# Designing a minibinder against general odorant-binding protein 72-like

Target, general odorant-binding protein 72-like from Neoptera: MHTKKLHLYCAFLIQLIIFDFSYGMTRQQLKNSGKLMKKSCMPKNDVTEEEIGEIEQGKFIEDRKVMCYIACVYTMSQVIKNNKLNYEAVLKQVDMMFPAEMKDAVKASATHCKDISKKYKDICEASYWTAKCMYDFDPSNFVFP

Starting binder, 88 residues in three helices: SDSPEEVEALRKQVLEAARANVRRYKRMFEPDDDGGDEVSESQYLFIAVMLIVELQSKLEAAEEAGDPAYAKLIELLKAQIKILEDQL

Here is the predicted structure of the unmutated complex.
Amino acid sequence: MHTKKLHLYCAFLIQLIIFDFSYGMTRQQLKNSGKLMKKSCMPKNDVTEEEIGEIEQGKFIEDRKVMCYIACVYTMSQVIKNNKLNYEAVLKQVDMMFPAEMKDAVKASATHCKDISKKYKDICEASYWTAKCMYDFDPSNFVFP
Amino acid sequence: SDSPEEVEALRKQVLEAARANVRRYKRMFEPDDDGGDEVSESQYLFIAVMLIVELQSKLEAAEEAGDPAYAKLIELLKAQIKILEDQL
Repeated sequence: MHTKKLHLYCAFLIQLIIFDFSYGMTRQQLKNSGKLMKKSCMPKNDVTEEEIGEIEQGKFIEDRKVMCYIACVYTMSQVIKNNKLNYEAVLKQVDMMFPAEMKDAVKASATHCKDISKKYKDICEASYWTAKCMYDFDPSNFVFP
Repeated sequence: SDSPEEVEALRKQVLEAARANVRRYKRMFEPDDDGGDEVSESQYLFIAVMLIVELQSKLEAAEEAGDPAYAKLIELLKAQIKILEDQL
């Protein structure tokens, strides 16, 4: 009884939630979204916290499981289309997911690195080297779960 | 308590509402996409993440208010968050 009513009420409330991504997220919201994506992508790619937990600080372990973890995060972030990194999707997702004060810097990193993925047929490799390029270009504005 | 079949039906209704929001987002923010109303797994997971983040923000605000009148809202927000997190 209570569980059924609660699920119906949740379904109703979700319909009333209006997403307005034109303002972006706060830094805390961005951090929370990363935690959720990490929770989903770690078991799917059989990676440990030791292997992926310092990517944001520039620790890019050159291992296929780590590369596929990065591709998993990018897939969940809607920047991979038809199994390829999509530069226009990246720009749209930066506007939606990043705080206003970070948007220009993150877009500059994405623009600088937009052709890295073209060097790789494999989406895991393309994702890894694109992420590393963006870190190397602007470490202080590189955010990754 | 509800039967497993009833719980699964309700969870599917919540998931379909989330997919409807992703289709709405898709129409608003991807005008060049010639896809229909179908929602891919990755689109669903993305909108689920965004819904959870929004619900977490509302939960934090309700908890910080400290008003006993929000006890029911806090319960409902936690339940919504759990339902969506279980889909990730």

The binder's second helix lies against target Gln29, Leu36, Met76, Gln78 and Met96. Its first helix meets a target loop bearing Phe19 and Phe21, and its C-terminal end reaches target Leu36 and Ser40. All structures and binding changes here come from computational prediction, and none is measured. Mutations always refer to the binder.

## The first helix, its loop and the C-terminal end

Q: What does Leu10Arg do in the first helix?

A: It is predicted to be neutral, and the starting design stays. Neither leucine nor arginine makes steady contact with the target, which may be why the added charge matters little, even though the binder shifts position.

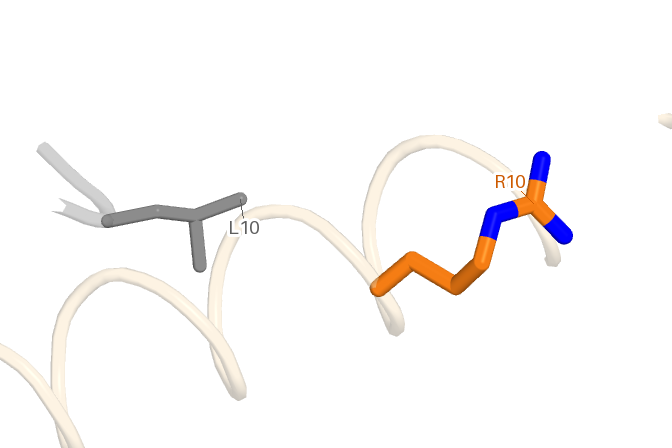
Leu10Arg, with the old binder laid onto the new pose: the old side chain is gray, the new one orange, and target residues, blue in close-ups, are too distant to appear. These views use one predicted model apiece and draw its polar contacts as dashes; the text goes by what most predictions agree on, which may be fewer bonds.

Q: How does Glu30Asp, in the loop after that helix, affect binding?

A: The modelled interaction gets stronger, making this the best design so far. Glutamate forms a salt bridge with target Lys81, while the shorter aspartate pairs with both Lys81 and Lys92. The added charge pairing may help, although the binder also moves, bringing its Ser42 against target Thr75.

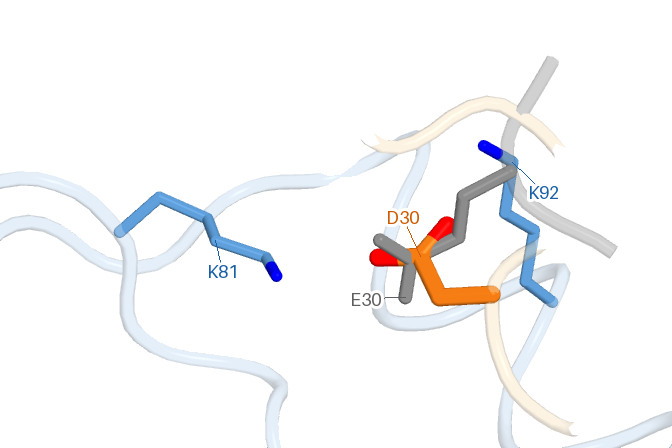
Glu30Asp with target Lys81 and Lys92.

Q: What follows from Glu85Tyr in the third helix?

A: Predicted binding is essentially unchanged, so Glu85 stays. Tyrosine keeps the contact with target Leu36 and adds packing and a backbone hydrogen bond to target Lys39, but these bring no evident benefit.

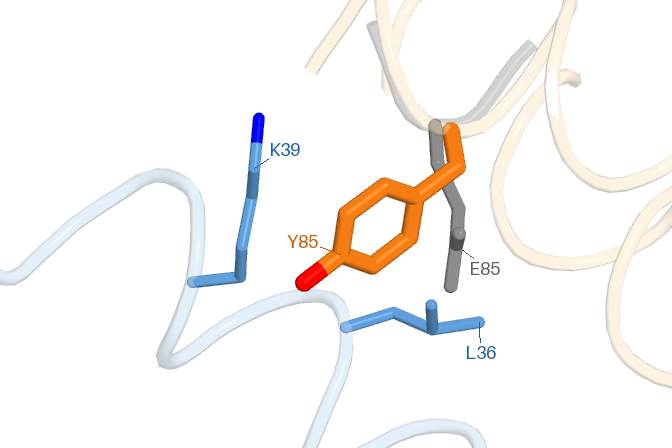
Glu85Tyr with target Leu36 and Lys39.

Q: How does Phe29Val fare at the end of the first helix?

A: It is predicted to diminish binding and is dropped. Phenylalanine rests against target Phe21 and Met96, whereas the smaller valine meets target Gln78. The binder shifts, and its Met50 also leaves target Phe21. Lost hydrophobic packing in this altered pose is a plausible cause.

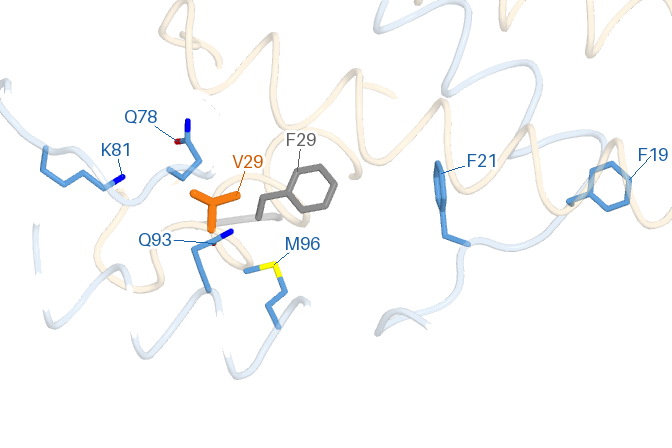
Phe29Val with target Phe19, Phe21, Gln78 and Met96 among the surrounding residues.

Q: What is the effect of Leu88Met at the C-terminus?

A: The modelled interaction gets weaker, so leucine stays. Methionine still touches target Leu36, but the backbone hydrogen bond to target Ser40 disappears, and binder Glu85 loses its contact with target Leu36. Branched leucine may seat the chain end better than flexible methionine.

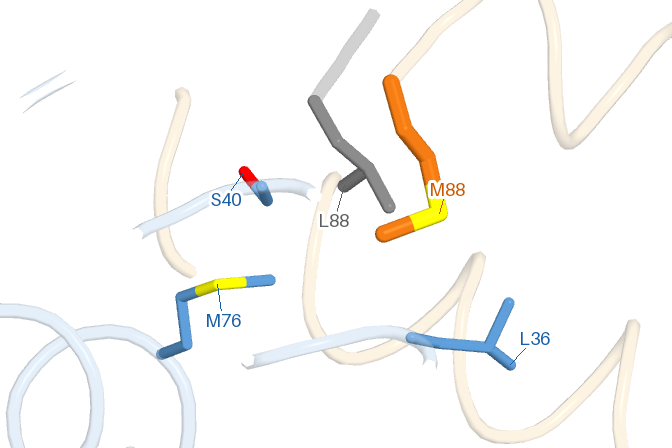
Leu88Met with target Leu36, Ser40 and Met76.

## The second helix and the N-terminal region

Q: What happens with Ser42Gln, early in the second helix?

A: It is predicted to destabilize the complex greatly and is discarded. Glutamine retains serine's packing against target Thr75 and its backbone hydrogen bond to target Gln78, but loses the side-chain bond to that residue. The binder moves, and its Phe46 leaves target Met76, Met96 and Met97. The longer side chain probably cannot fit without disturbing this neighboring packing.

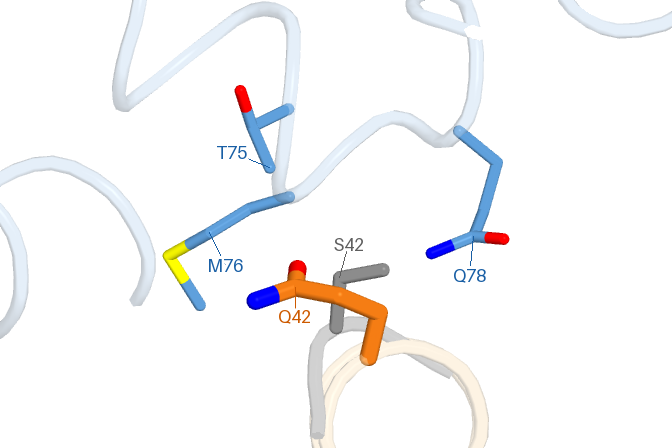
Ser42Gln with target Thr75, Met76 and Gln78.

Q: How does Glu6Tyr, early in the first helix, compare?

A: It is predicted to boost binding and is carried forward alongside Asp30. Glutamate has no stable partner, while tyrosine lies against target His2, Thr3 and Leu6. As the pose adjusts, binder Tyr25 gains packing with target Gln78 and a hydrogen bond to target Gln93. Either set of contacts could contribute.

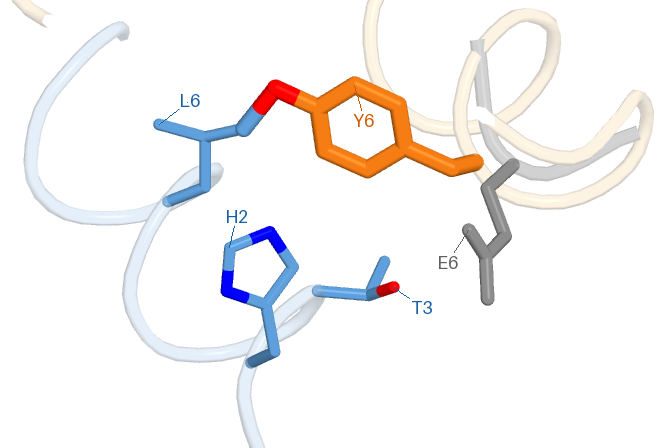
Glu6Tyr with target His2, Thr3 and Leu6.

Q: What does Asp2Phe + Val22Ala + Asp30Glu do to the first helix and its flanking loops?

A: The combination is predicted to be beneficial and becomes the best design so far. Binder positions 2 and 22 make no lasting target contact before or after. Asp30 by now only grazes target Lys81, and the longer glutamate restores that salt bridge. Binder Asn21 also gains contact with target Phe19. No single mutation can take the credit.

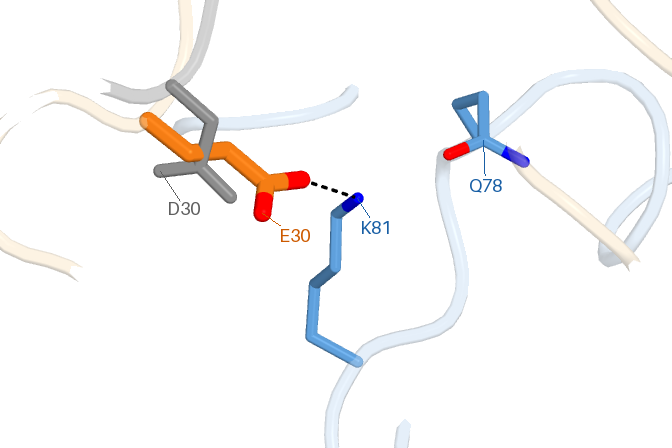
Asp30Glu with target Gln78 and Lys81.

## Around the target's aromatic loop

Q: What comes of Tyr6Gln + Met28Ala + Ser57Asp, spanning the first two helices?

A: The modelled interaction gets much weaker, and none is kept. Tyr6 no longer touches the target steadily, nor does its replacement. Binder position 28 trades target Phe21 for Met96, and position 57 keeps its hydrogen bond to target Gln29 while acquiring a charge. Binder Tyr25 loses target Gln78 and Gln93, which may matter, but the mutations' effects cannot be separated.

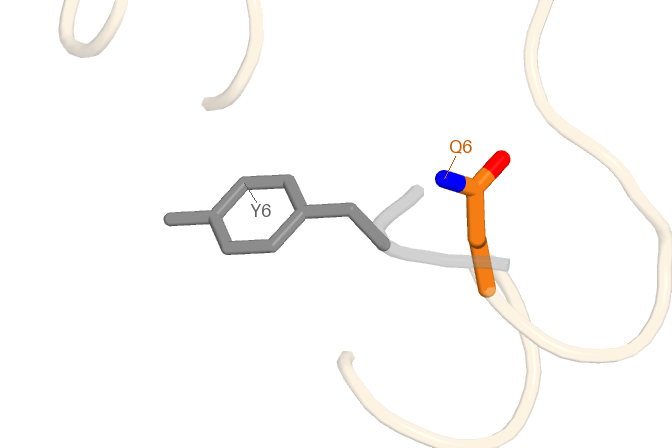
Tyr6Gln, with the old binder laid onto the new pose and no target residue near enough to draw.

Q: How does Tyr6Glu + Phe29Thr + Glu30Ala fare in the first helix and the following loop?

A: It is predicted to be neutral and is not adopted. Threonine only brushes target Lys92 and Met96, giving up phenylalanine's packing, and alanine cannot form the salt bridge to target Lys81. Glu6, however, hydrogen-bonds to target His2 and lies against His2 and Leu6. Gains may offset losses, and neither Phe29 nor Glu30 appears indispensable.

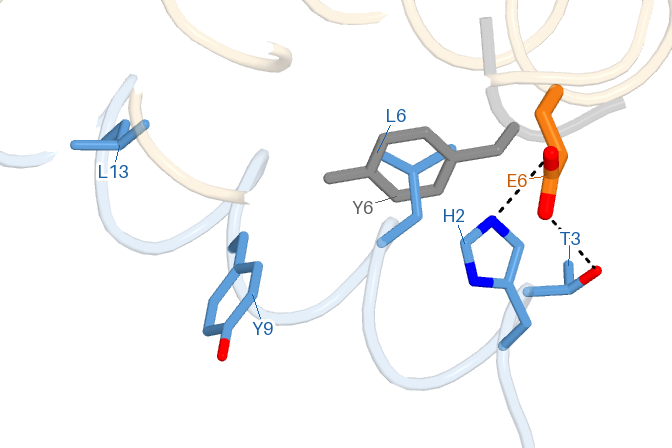
Tyr6Glu with target His2, Thr3, Leu6, Tyr9 and Leu13.

Q: What is the result of Ala17Ser + Tyr25Arg + Phe29Leu, all in the first helix?

A: This variant is predicted to be strongly deleterious and is set aside. Binder positions 17 and 29 lose their hydrophobic contacts, with target Ile17 and with target Phe21 and Met96 respectively. Arginine leaves tyrosine's target partners, Phe21, Gln78, Gln93 and Met96, for Phe12 and Gln15. The binder shifts and its Glu30 salt bridge breaks. Together, the mutations seem to unseat this helix.

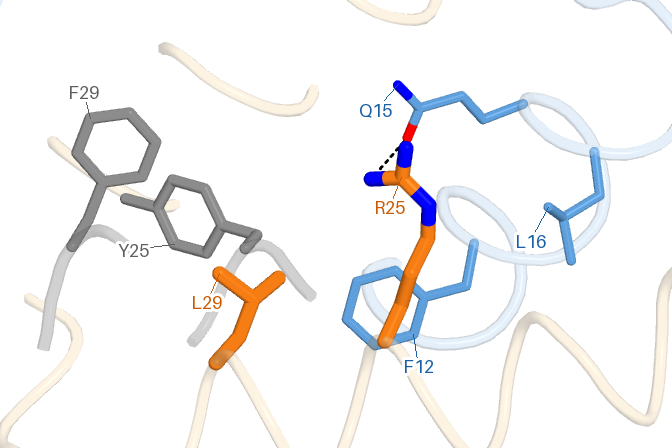
Tyr25Arg + Phe29Leu with target Phe12, Gln15 and Leu16, the old binder laid onto the new pose.

Q: What does Tyr6Phe do on its own?

A: The modelled interaction holds about level, and tyrosine stays. Neither ring has a steady target partner here, so the hydroxyl seems dispensable. Elsewhere, binder Asn21 loses packing with target Ile18 and Phe19, while binder Glu85 gains it with target Leu36.

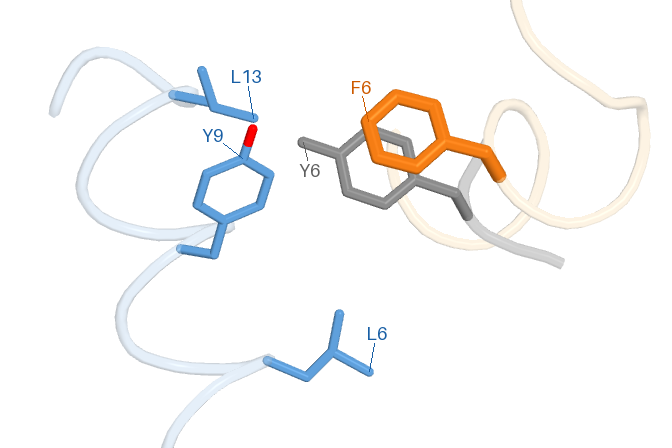
Tyr6Phe with target Leu6, Tyr9 and Leu13.

Q: And Met28Gln, late in the first helix?

A: The prediction is neutral, and methionine is retained. Polar glutamine gives up the contact with target Phe21, perhaps at little cost because other binder residues also cover that ring.

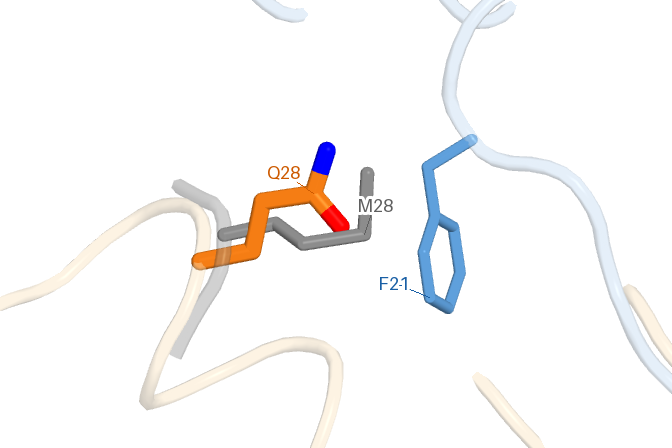
Met28Gln with target Phe21.

## The C-terminus and the central helix

Q: How does Leu88Glu affect the complex?

A: It is predicted to destabilize it and is not kept. Glutamate scarcely reaches target Leu36 and loses the backbone hydrogen bond to target Ser40, while binder Phe46 leaves target Met76. A charge suits a hydrophobic neighbor poorly, but methionine also fares worse, so leucine's shape probably matters too.

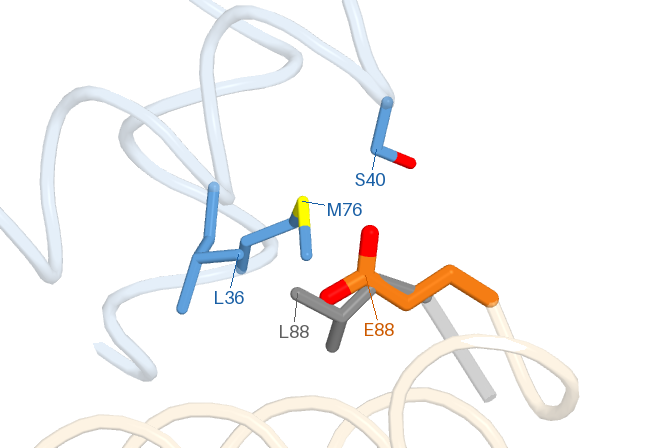
Leu88Glu with target Leu36, Ser40 and Met76.

Q: What happens with Lys58Tyr in the second helix?

A: It is predicted to diminish binding sharply, so lysine stays. Lysine only skims target Leu16, and tyrosine finds no steady partner. The binder moves and its Tyr25 loses target Gln78, but the local contacts do not explain so large an effect.

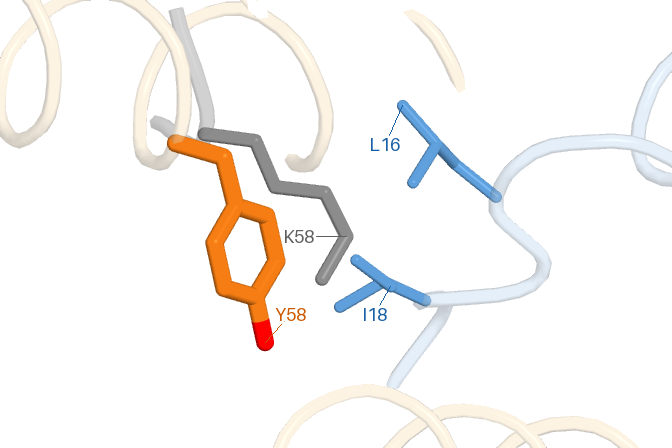
Lys58Tyr with target Leu16 and Ile18.

Q: What does Leu45Val + Phe46Tyr + Glu85Leu do across the second and third helices?

A: The modelled interaction gets far weaker, and the variant is dropped. Binder positions 45 and 85 make only marginal contact before and after. Tyr46 exchanges target Met76 for Met37 and hydrogen-bonds to target Gln93, while binder Val49 loses target Met37 and binder Asn21 loses packing with target Phe19. A hydroxyl may sit poorly among these methionines, though no variant tests it alone.

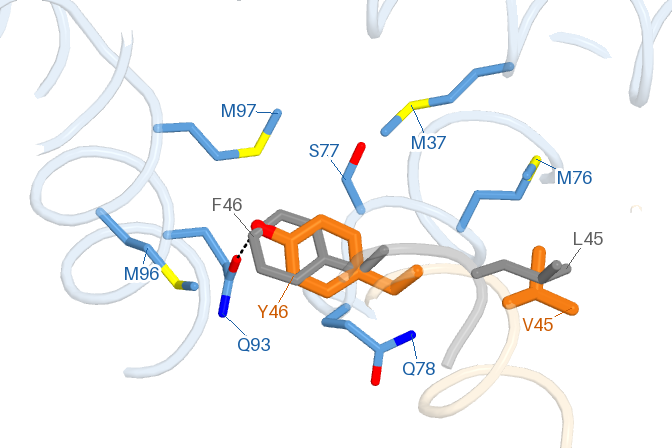
Leu45Val + Phe46Tyr with target Met37, Met76, Ser77, Gln78, Gln93, Met96 and Met97.

## The whole interface

The best design overall carries Asp2Phe + Glu6Tyr + Val22Ala, with position 30 back at glutamate. It is predicted to bind much more strongly than the start, with a confidently modelled interface.

Its sequence: SFSPEYVEALRKQVLEAARANARRYKRMFEPDDDGGDEVSESQYLFIAVMLIVELQSKLEAAEEAGDPAYAKLIELLKAQIKILEDQL

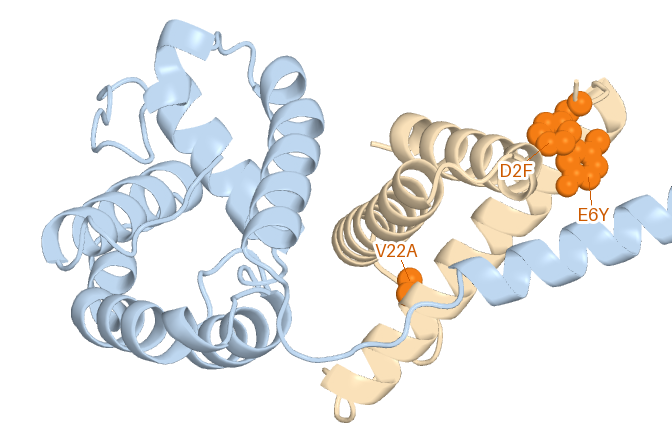
The final complex, with the target pale blue, the binder pale orange and side chains that differ from the start as orange spheres.

The predictions favor a largely hydrophobic second helix, with binder Phe46 among target Met76, Met96 and Met97, and a small, hydrogen-bonding Ser42 beside target Gln78. Binder residues Val49 through Val53 extend this face, though none is varied. On the first helix, the favored arrangement has aromatic Tyr25 against target Phe21 and bonded to target Gln93. At the C-terminus, leucine is preferred beside target Leu36 and Ser40.

Binder Tyr6, Phe29 and an acidic residue at position 30 look useful but depend on context, since replacing all three together can be neutral. Binder positions 10, 28 and 85 tolerate the single mutations tried. The predictions argue against glutamine at 42, tyrosine at 58, valine at 29, methionine or glutamate at 88, and combinations that displace Tyr25 or disturb the packing around Phe46.